Mutating a nanobody against ribosomal protein uL24

The target is the archaeal large ribosomal subunit protein uL24.

Target sequence: MKSKQPRKQRKALFTAPLHQRNKQMGAMLSSELTNKHNKNAIPVLVGDTVKVMRGGHRGTEGKVVAVNYKKTTIAVEGVVSTKSDGTEVERPIHPSNVMITKLNLDDAERENILRRTKI

Starting nanobody, numbered sequentially rather than by an antibody scheme: EVQLVESGGGLVQPGRSLTLSCAASGFTVEDYQMGWYRQAPGKQRELVAAIDGRRTAYADSVKGRFTISRDNAKNSIYLQMNSLRPEDTALYYCARYDYRDNEWTKVWGQGTQVTVSS

All structures and binding outcomes here are computational predictions, and none has been measured.

Round 1 makes W104L in the nanobody's CDR3, and predicted binding is far weaker than for the starting design. The tryptophan lies against target A66, V67, N68, I74, A75, E90 and P92, and hydrogen-bonds to the I74 backbone. With leucine, the complex cannot be placed reliably. The smaller side chain probably cannot cover this broad patch, and it has no hydrogen-bond donor.

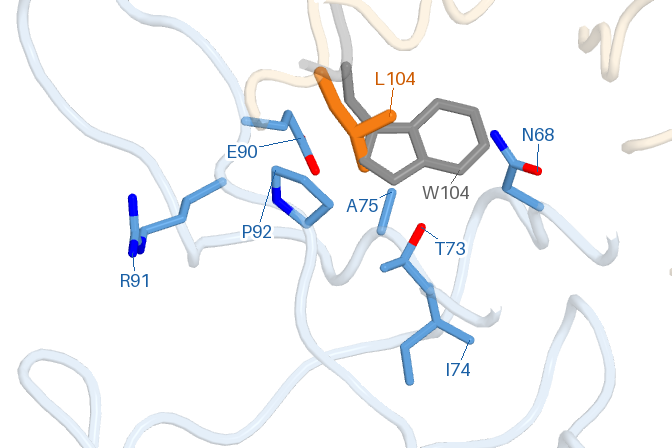
W104L is shown near target I74, E90 and P92, with the old side chain gray, the new one orange and target residues blue. Dashes in these pictures mark polar contacts in a single prediction; the text counts only contacts that most of the models share.

Round 2 tries D52G in CDR2, which is predicted to bind better and becomes the running best. The aspartate sits against target V46, whereas glycine only grazes target F14. Elsewhere, binder Q33 gains contact with F14, and binder E30 and R55 form salt bridges with target K11 and E109, respectively. Removing a charge from beside a hydrophobic surface may let the loops settle more comfortably.

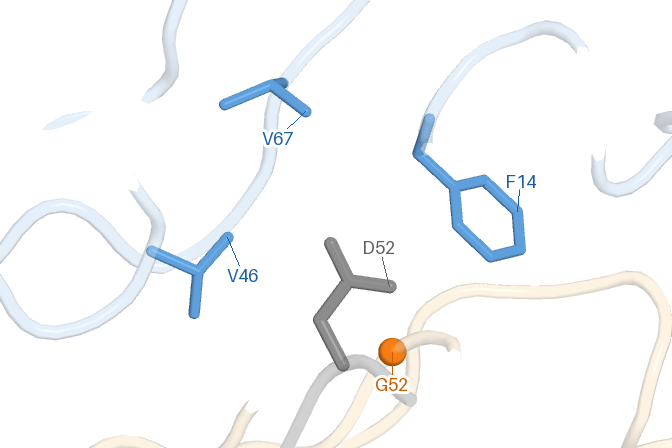
D52G is shown with target F14, V46 and V67.

In round 3, Y97L in CDR3 scores far below the running best. Tyrosine spans target V65 and A66, but leucine reaches only A66. Binder A50 also loses V65, and binder Y37 and Y58 lose their hydrogen bonds to target E77 and K63. The ring seems to help seat its neighbours along this target strand.

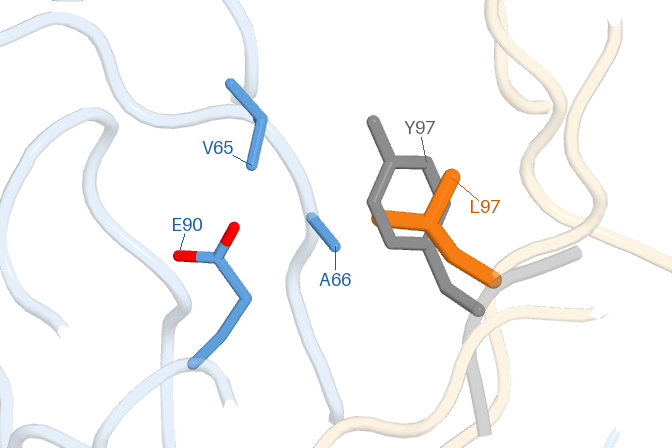
Y97L is shown with target V65, A66 and E90.

Round 4 introduces N102V in CDR3, and the predicted effect is strongly negative. The asparagine only brushes target P92, yet valine leaves no dependable model of the complex. The contacts do not explain this, although a branched side chain might disturb the loop's shape.

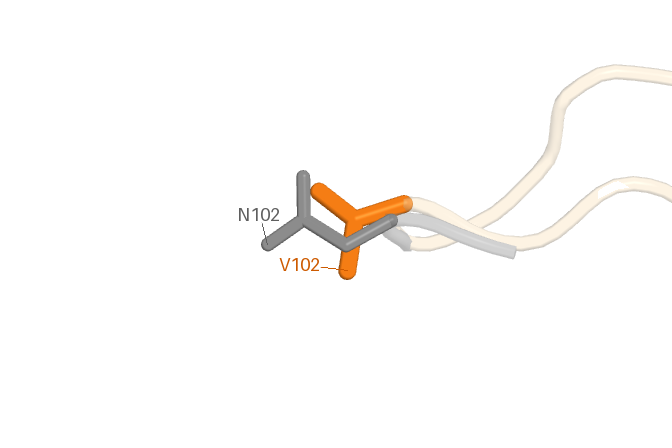
N102V is shown with no target residue close enough to draw.

Round 5 tests R100E in CDR3, with predicted binding about unchanged, so arginine stays. Neither side chain holds a lasting contact with the target, which probably explains why even a charge reversal is tolerated.

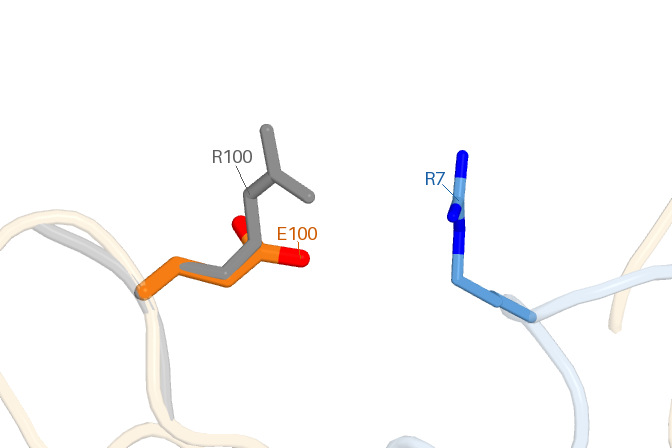
R100E is shown with target R7.

In round 6, Q33D in CDR1 scores about level with the running best and is not kept. Like glutamine, aspartate touches target A66 and hydrogen-bonds to the V67 backbone, but it loses F14. Binder R55 and W104 pick up target V46 and T73, while the salt bridges to target K11 and E109 and binder Y58's hydrogen bond disappear. These gains and losses may cancel.

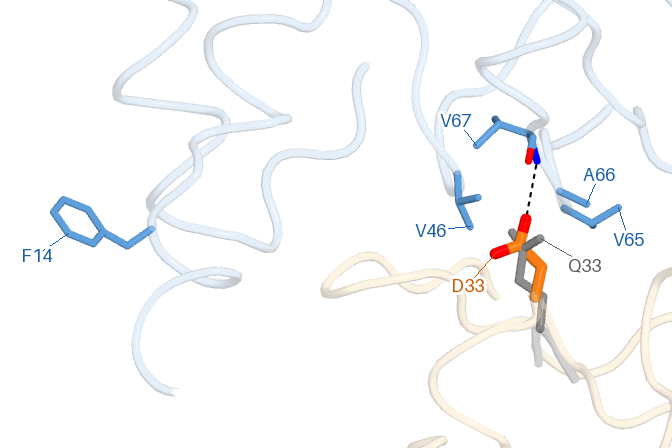
Q33D is shown with target F14, A66 and V67.

Round 7 makes A57H in CDR2, which is predicted to be very harmful. Alanine's methyl group rests on target V46, and with histidine no convincing bound arrangement emerges. A likely reading is that the space is too tight for a ring.

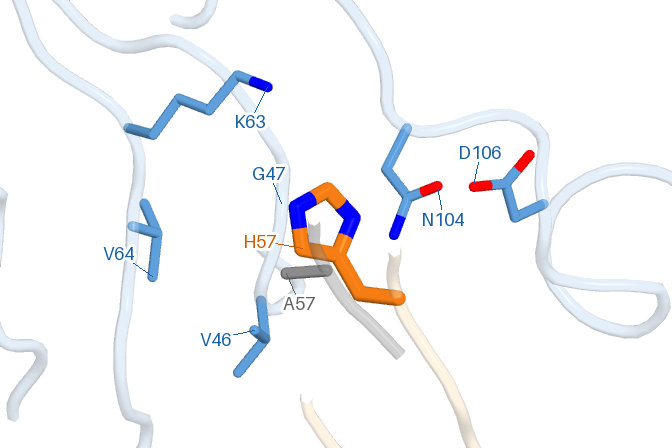
A57H is shown with target V46, G47 and K63.

With R55V in CDR2, the round 8 design is predicted to bind worse. Arginine lies along target L45 and forms salt bridges with D107 and E109, while valine retains only L45. Binder K63 gains contact with target D106, but binder Y37 and L47 lose target E77, and the salt bridge to target K11 goes. Valine appears to offer too little in return.

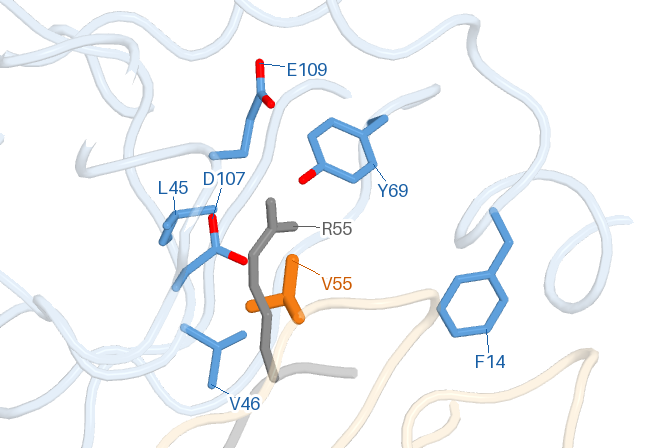
R55V is shown with target L45, D107 and E109.

Round 9 tries Q33N in CDR1. Predicted binding is stronger, and the mutation joins D52G in the running best. Asparagine keeps the contact with target A66 and the hydrogen bond to the V67 backbone while giving up F14. Binder R55 and W104 gain target V46 and T73, though polar links to target K11, E77 and E109 lapse. Aspartate makes much the same contacts without a predicted benefit, which suggests that a short side chain helps here when it is also neutral.

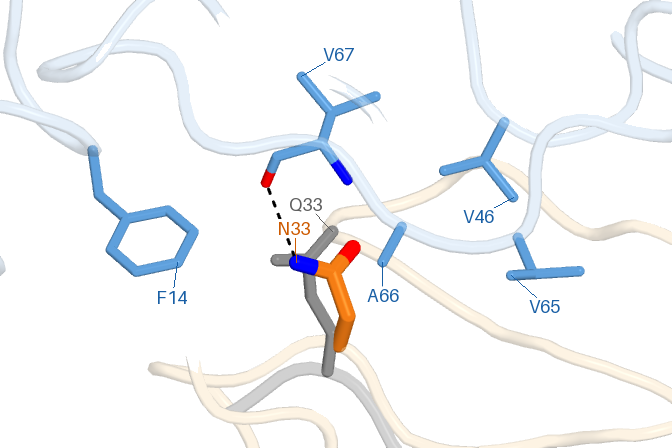
Q33N is shown with target F14, A66 and V67.

Round 10 changes the same position with N33Y, and the predicted effect is neutral, so asparagine remains. Tyrosine extends beyond target A66 to L13, F14, V46 and V67, hydrogen-bonding to the L13 and V67 backbones, and binder Y37 regains target E77. However, binder T56, Y97 and Y99 lose their links to target N104, A66 and T73, respectively. Extra contact at one position need not improve the whole interface.

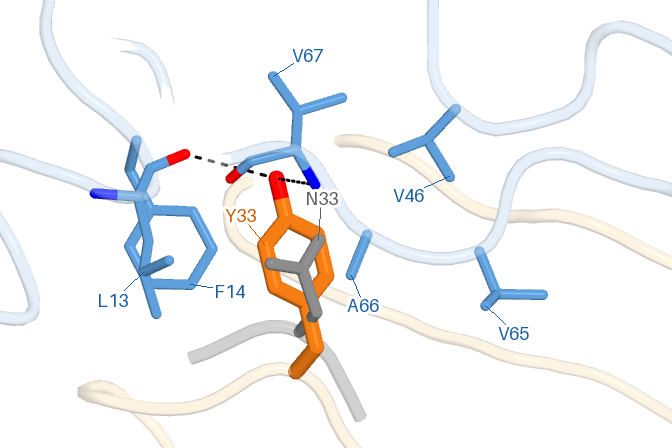
N33Y is shown with target L13, F14 and V67.

In round 11, R55G in CDR2 scores above the running best and is carried forward alongside D52G+Q33N. Glycine gives up arginine's salt bridge to target D107 and only skims L45, V46 and N104. The neighbouring binder R54 now lies against L45 and, in this design, pairs with D107. Valine also removes the arginine but scores lower, so glycine's flexibility or small size may be what lets R54 take over.

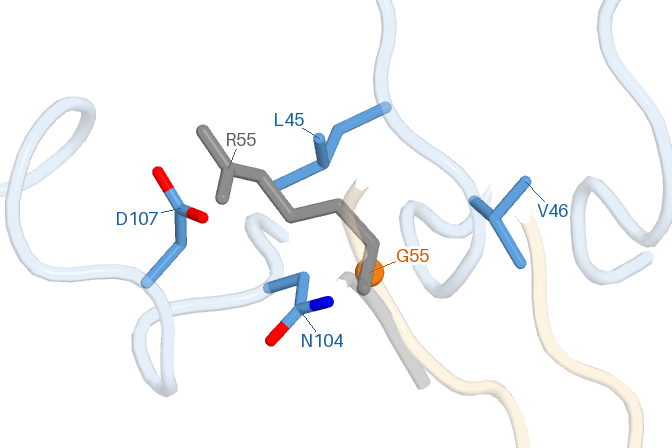
R55G is shown with target L45, V46, N104 and D107.

Round 12 repeats N33Y on this new background, and it is predicted to bind worse. Tyrosine touches target L13, V46, A66 and V67, but lacks asparagine's hydrogen bond to the V67 backbone. Binder Y37 regains target E77, while binder Y58 loses target K63 and binder Y99 and W104 lose target T73. The ring makes backbone hydrogen bonds in round 10, and without them its bulk may go uncompensated. A mutation's effect can thus depend on a change in another loop.

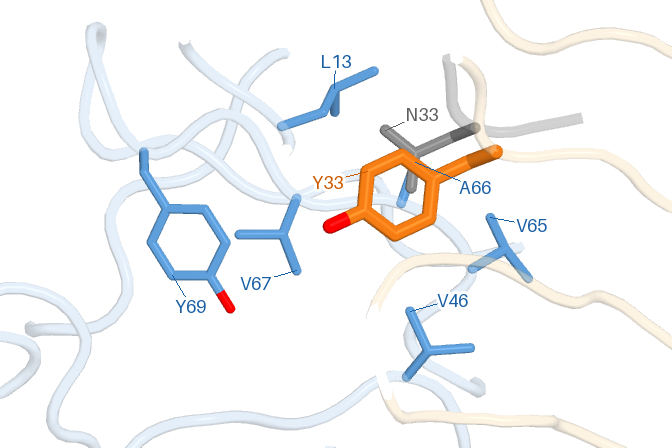
N33Y is shown with target L13, V46 and V67.

Round 13 makes W104S in CDR3, and predicted binding is much weaker. Of the broad target patch under the tryptophan, serine touches only E90, and the hydrogen bond to I74 is gone. The nanobody shifts position, with binder Y99 losing target K71 and T73. Together with the leucine result, this points to the large ring as an anchor.

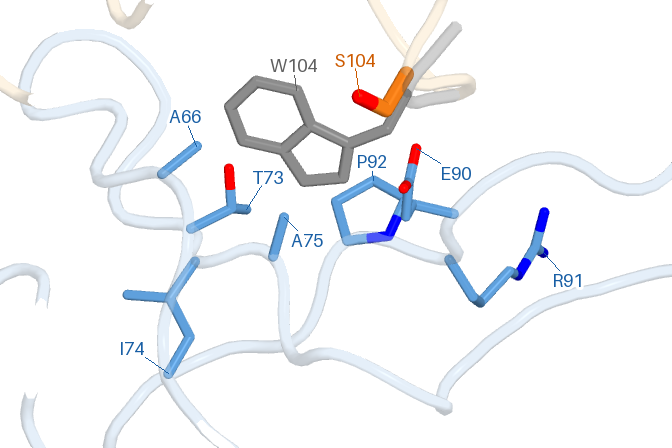
W104S is shown with target I74, E90 and P92.

In round 14, D101Y in CDR3 is predicted to be harmless but brings no gain, and it is not adopted. Neither aspartate nor tyrosine engages the target consistently, so the added ring apparently has nothing to rest on.

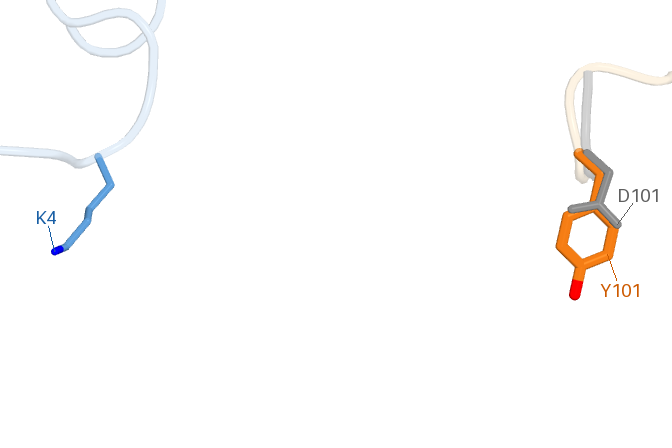
D101Y is shown with target K4.

Round 15 returns to R100E, which scores about the same as the running best and is left out. Where arginine has no stable partner, glutamate now forms a salt bridge with target R10. Such a pair may be worth little at the rim of an interface, where water competes for both charges.

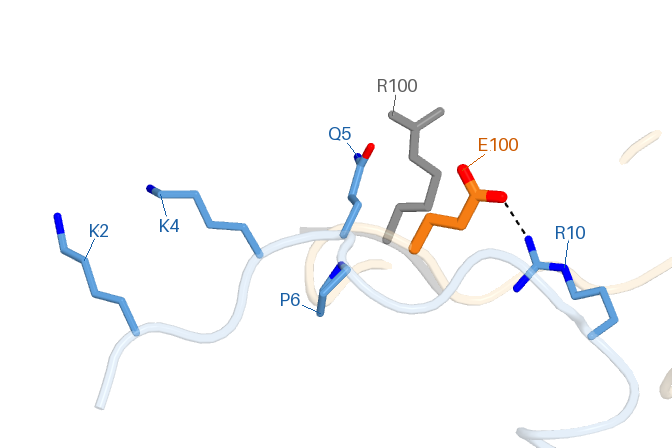
R100E is shown with target K2, K4 and R10.

Round 16 puts R100Y at the same position, with no appreciable change in predicted binding. Tyrosine, like arginine, finds no persistent target contact, and the running best stands.

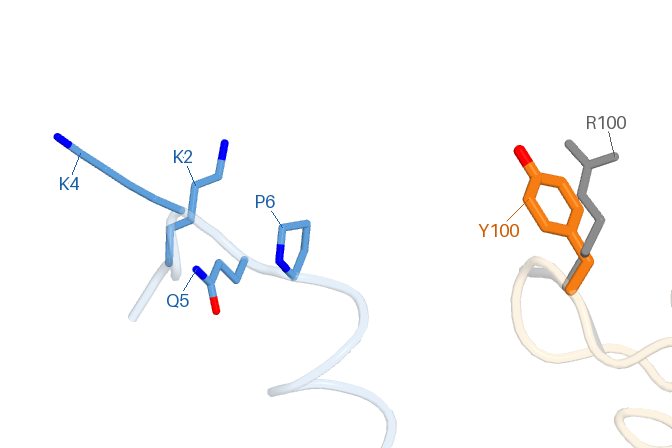
R100Y is shown with target K2, K4, Q5 and P6.

For E30V in CDR1, tested in round 17, the predicted effect is neutral, and glutamate is retained. Its salt bridge to target K11 is already absent from the running best, and valine adds no regular contact, so there seems little to lose or gain.

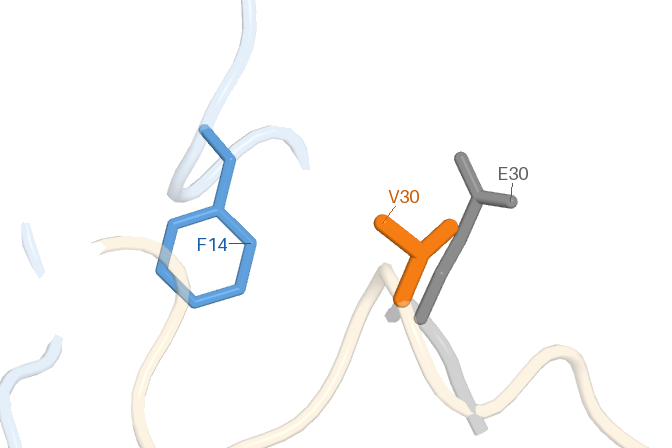
E30V is shown with target F14.

Round 18 tries D101E in CDR3, which is predicted to bind about as well as the running best and is not kept. Lengthening the acidic side chain still leaves it without a settled partner on the target.

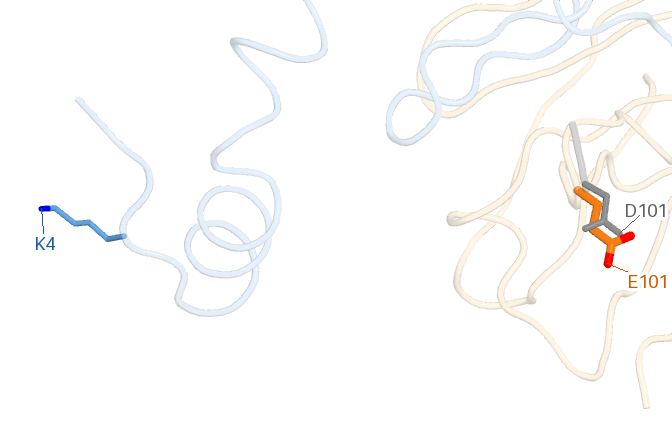
D101E is shown with target K4.

In round 19, T56Q in CDR2 scores on a par with the running best, so threonine stays. Threonine lightly touches target V46, G47 and N104. Glutamine hydrogen-bonds to the target D106 backbone, and its own backbone bonds to that of V46. These bonds may merely replace ones otherwise made with water.

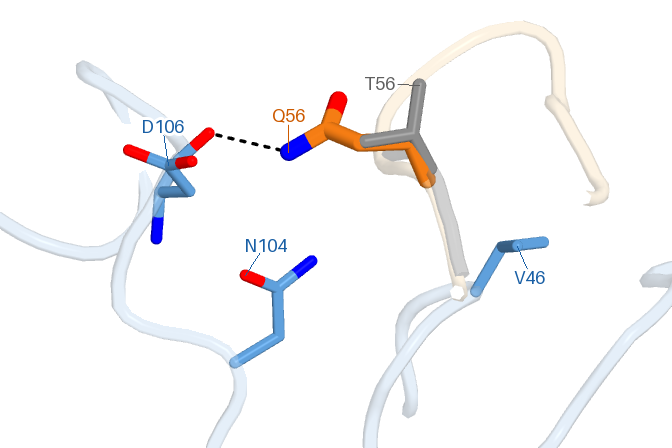
T56Q is shown with target V46, N104 and D106.

The best design overall is Q33N+D52G+R55G. It is predicted to bind far better than the starting nanobody, and its interface is modelled with confidence.

Final sequence: EVQLVESGGGLVQPGRSLTLSCAASGFTVEDYNMGWYRQAPGKQRELVAAIGGRGTAYADSVKGRFTISRDNAKNSIYLQMNSLRPEDTALYYCARYDYRDNEWTKVWGQGTQVTVSS

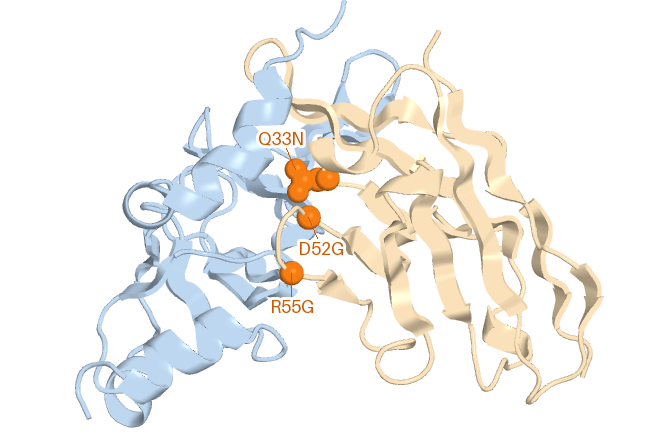
The final complex is shown with the target pale blue, the binder pale orange and the mutated positions of Q33N+D52G+R55G as orange spheres.

Against this target, the predictions favor aromatic side chains from CDR3 lying across the target's strands. Binder W104 covers the patch around target A66, I74 and P92, and binder Y97 covers target V65 and A66; every smaller replacement tried at either is predicted to be very harmful. Around them, binder L47 and A50 meet target V65, binder Y99 meets target K71, T73 and P92, and binder R54, D60, E103 and K106 pair with target D107, K63, K83 and E90, respectively. These supporting residues are not tested by mutation.

In the binder's other loops, the predictions favor small residues: a short, neutral amide at 33 that bonds to the target V67 backbone, glycine at 52 and 55, and alanine at 57 beside target V46. They argue for keeping binder N102, and against valine at 55 or 102, histidine at 57, and tyrosine at 33 once 55 is glycine. The changes tried at binder positions 30, 56, 100 and 101 make little predicted difference, even when they add a hydrogen bond or a salt bridge.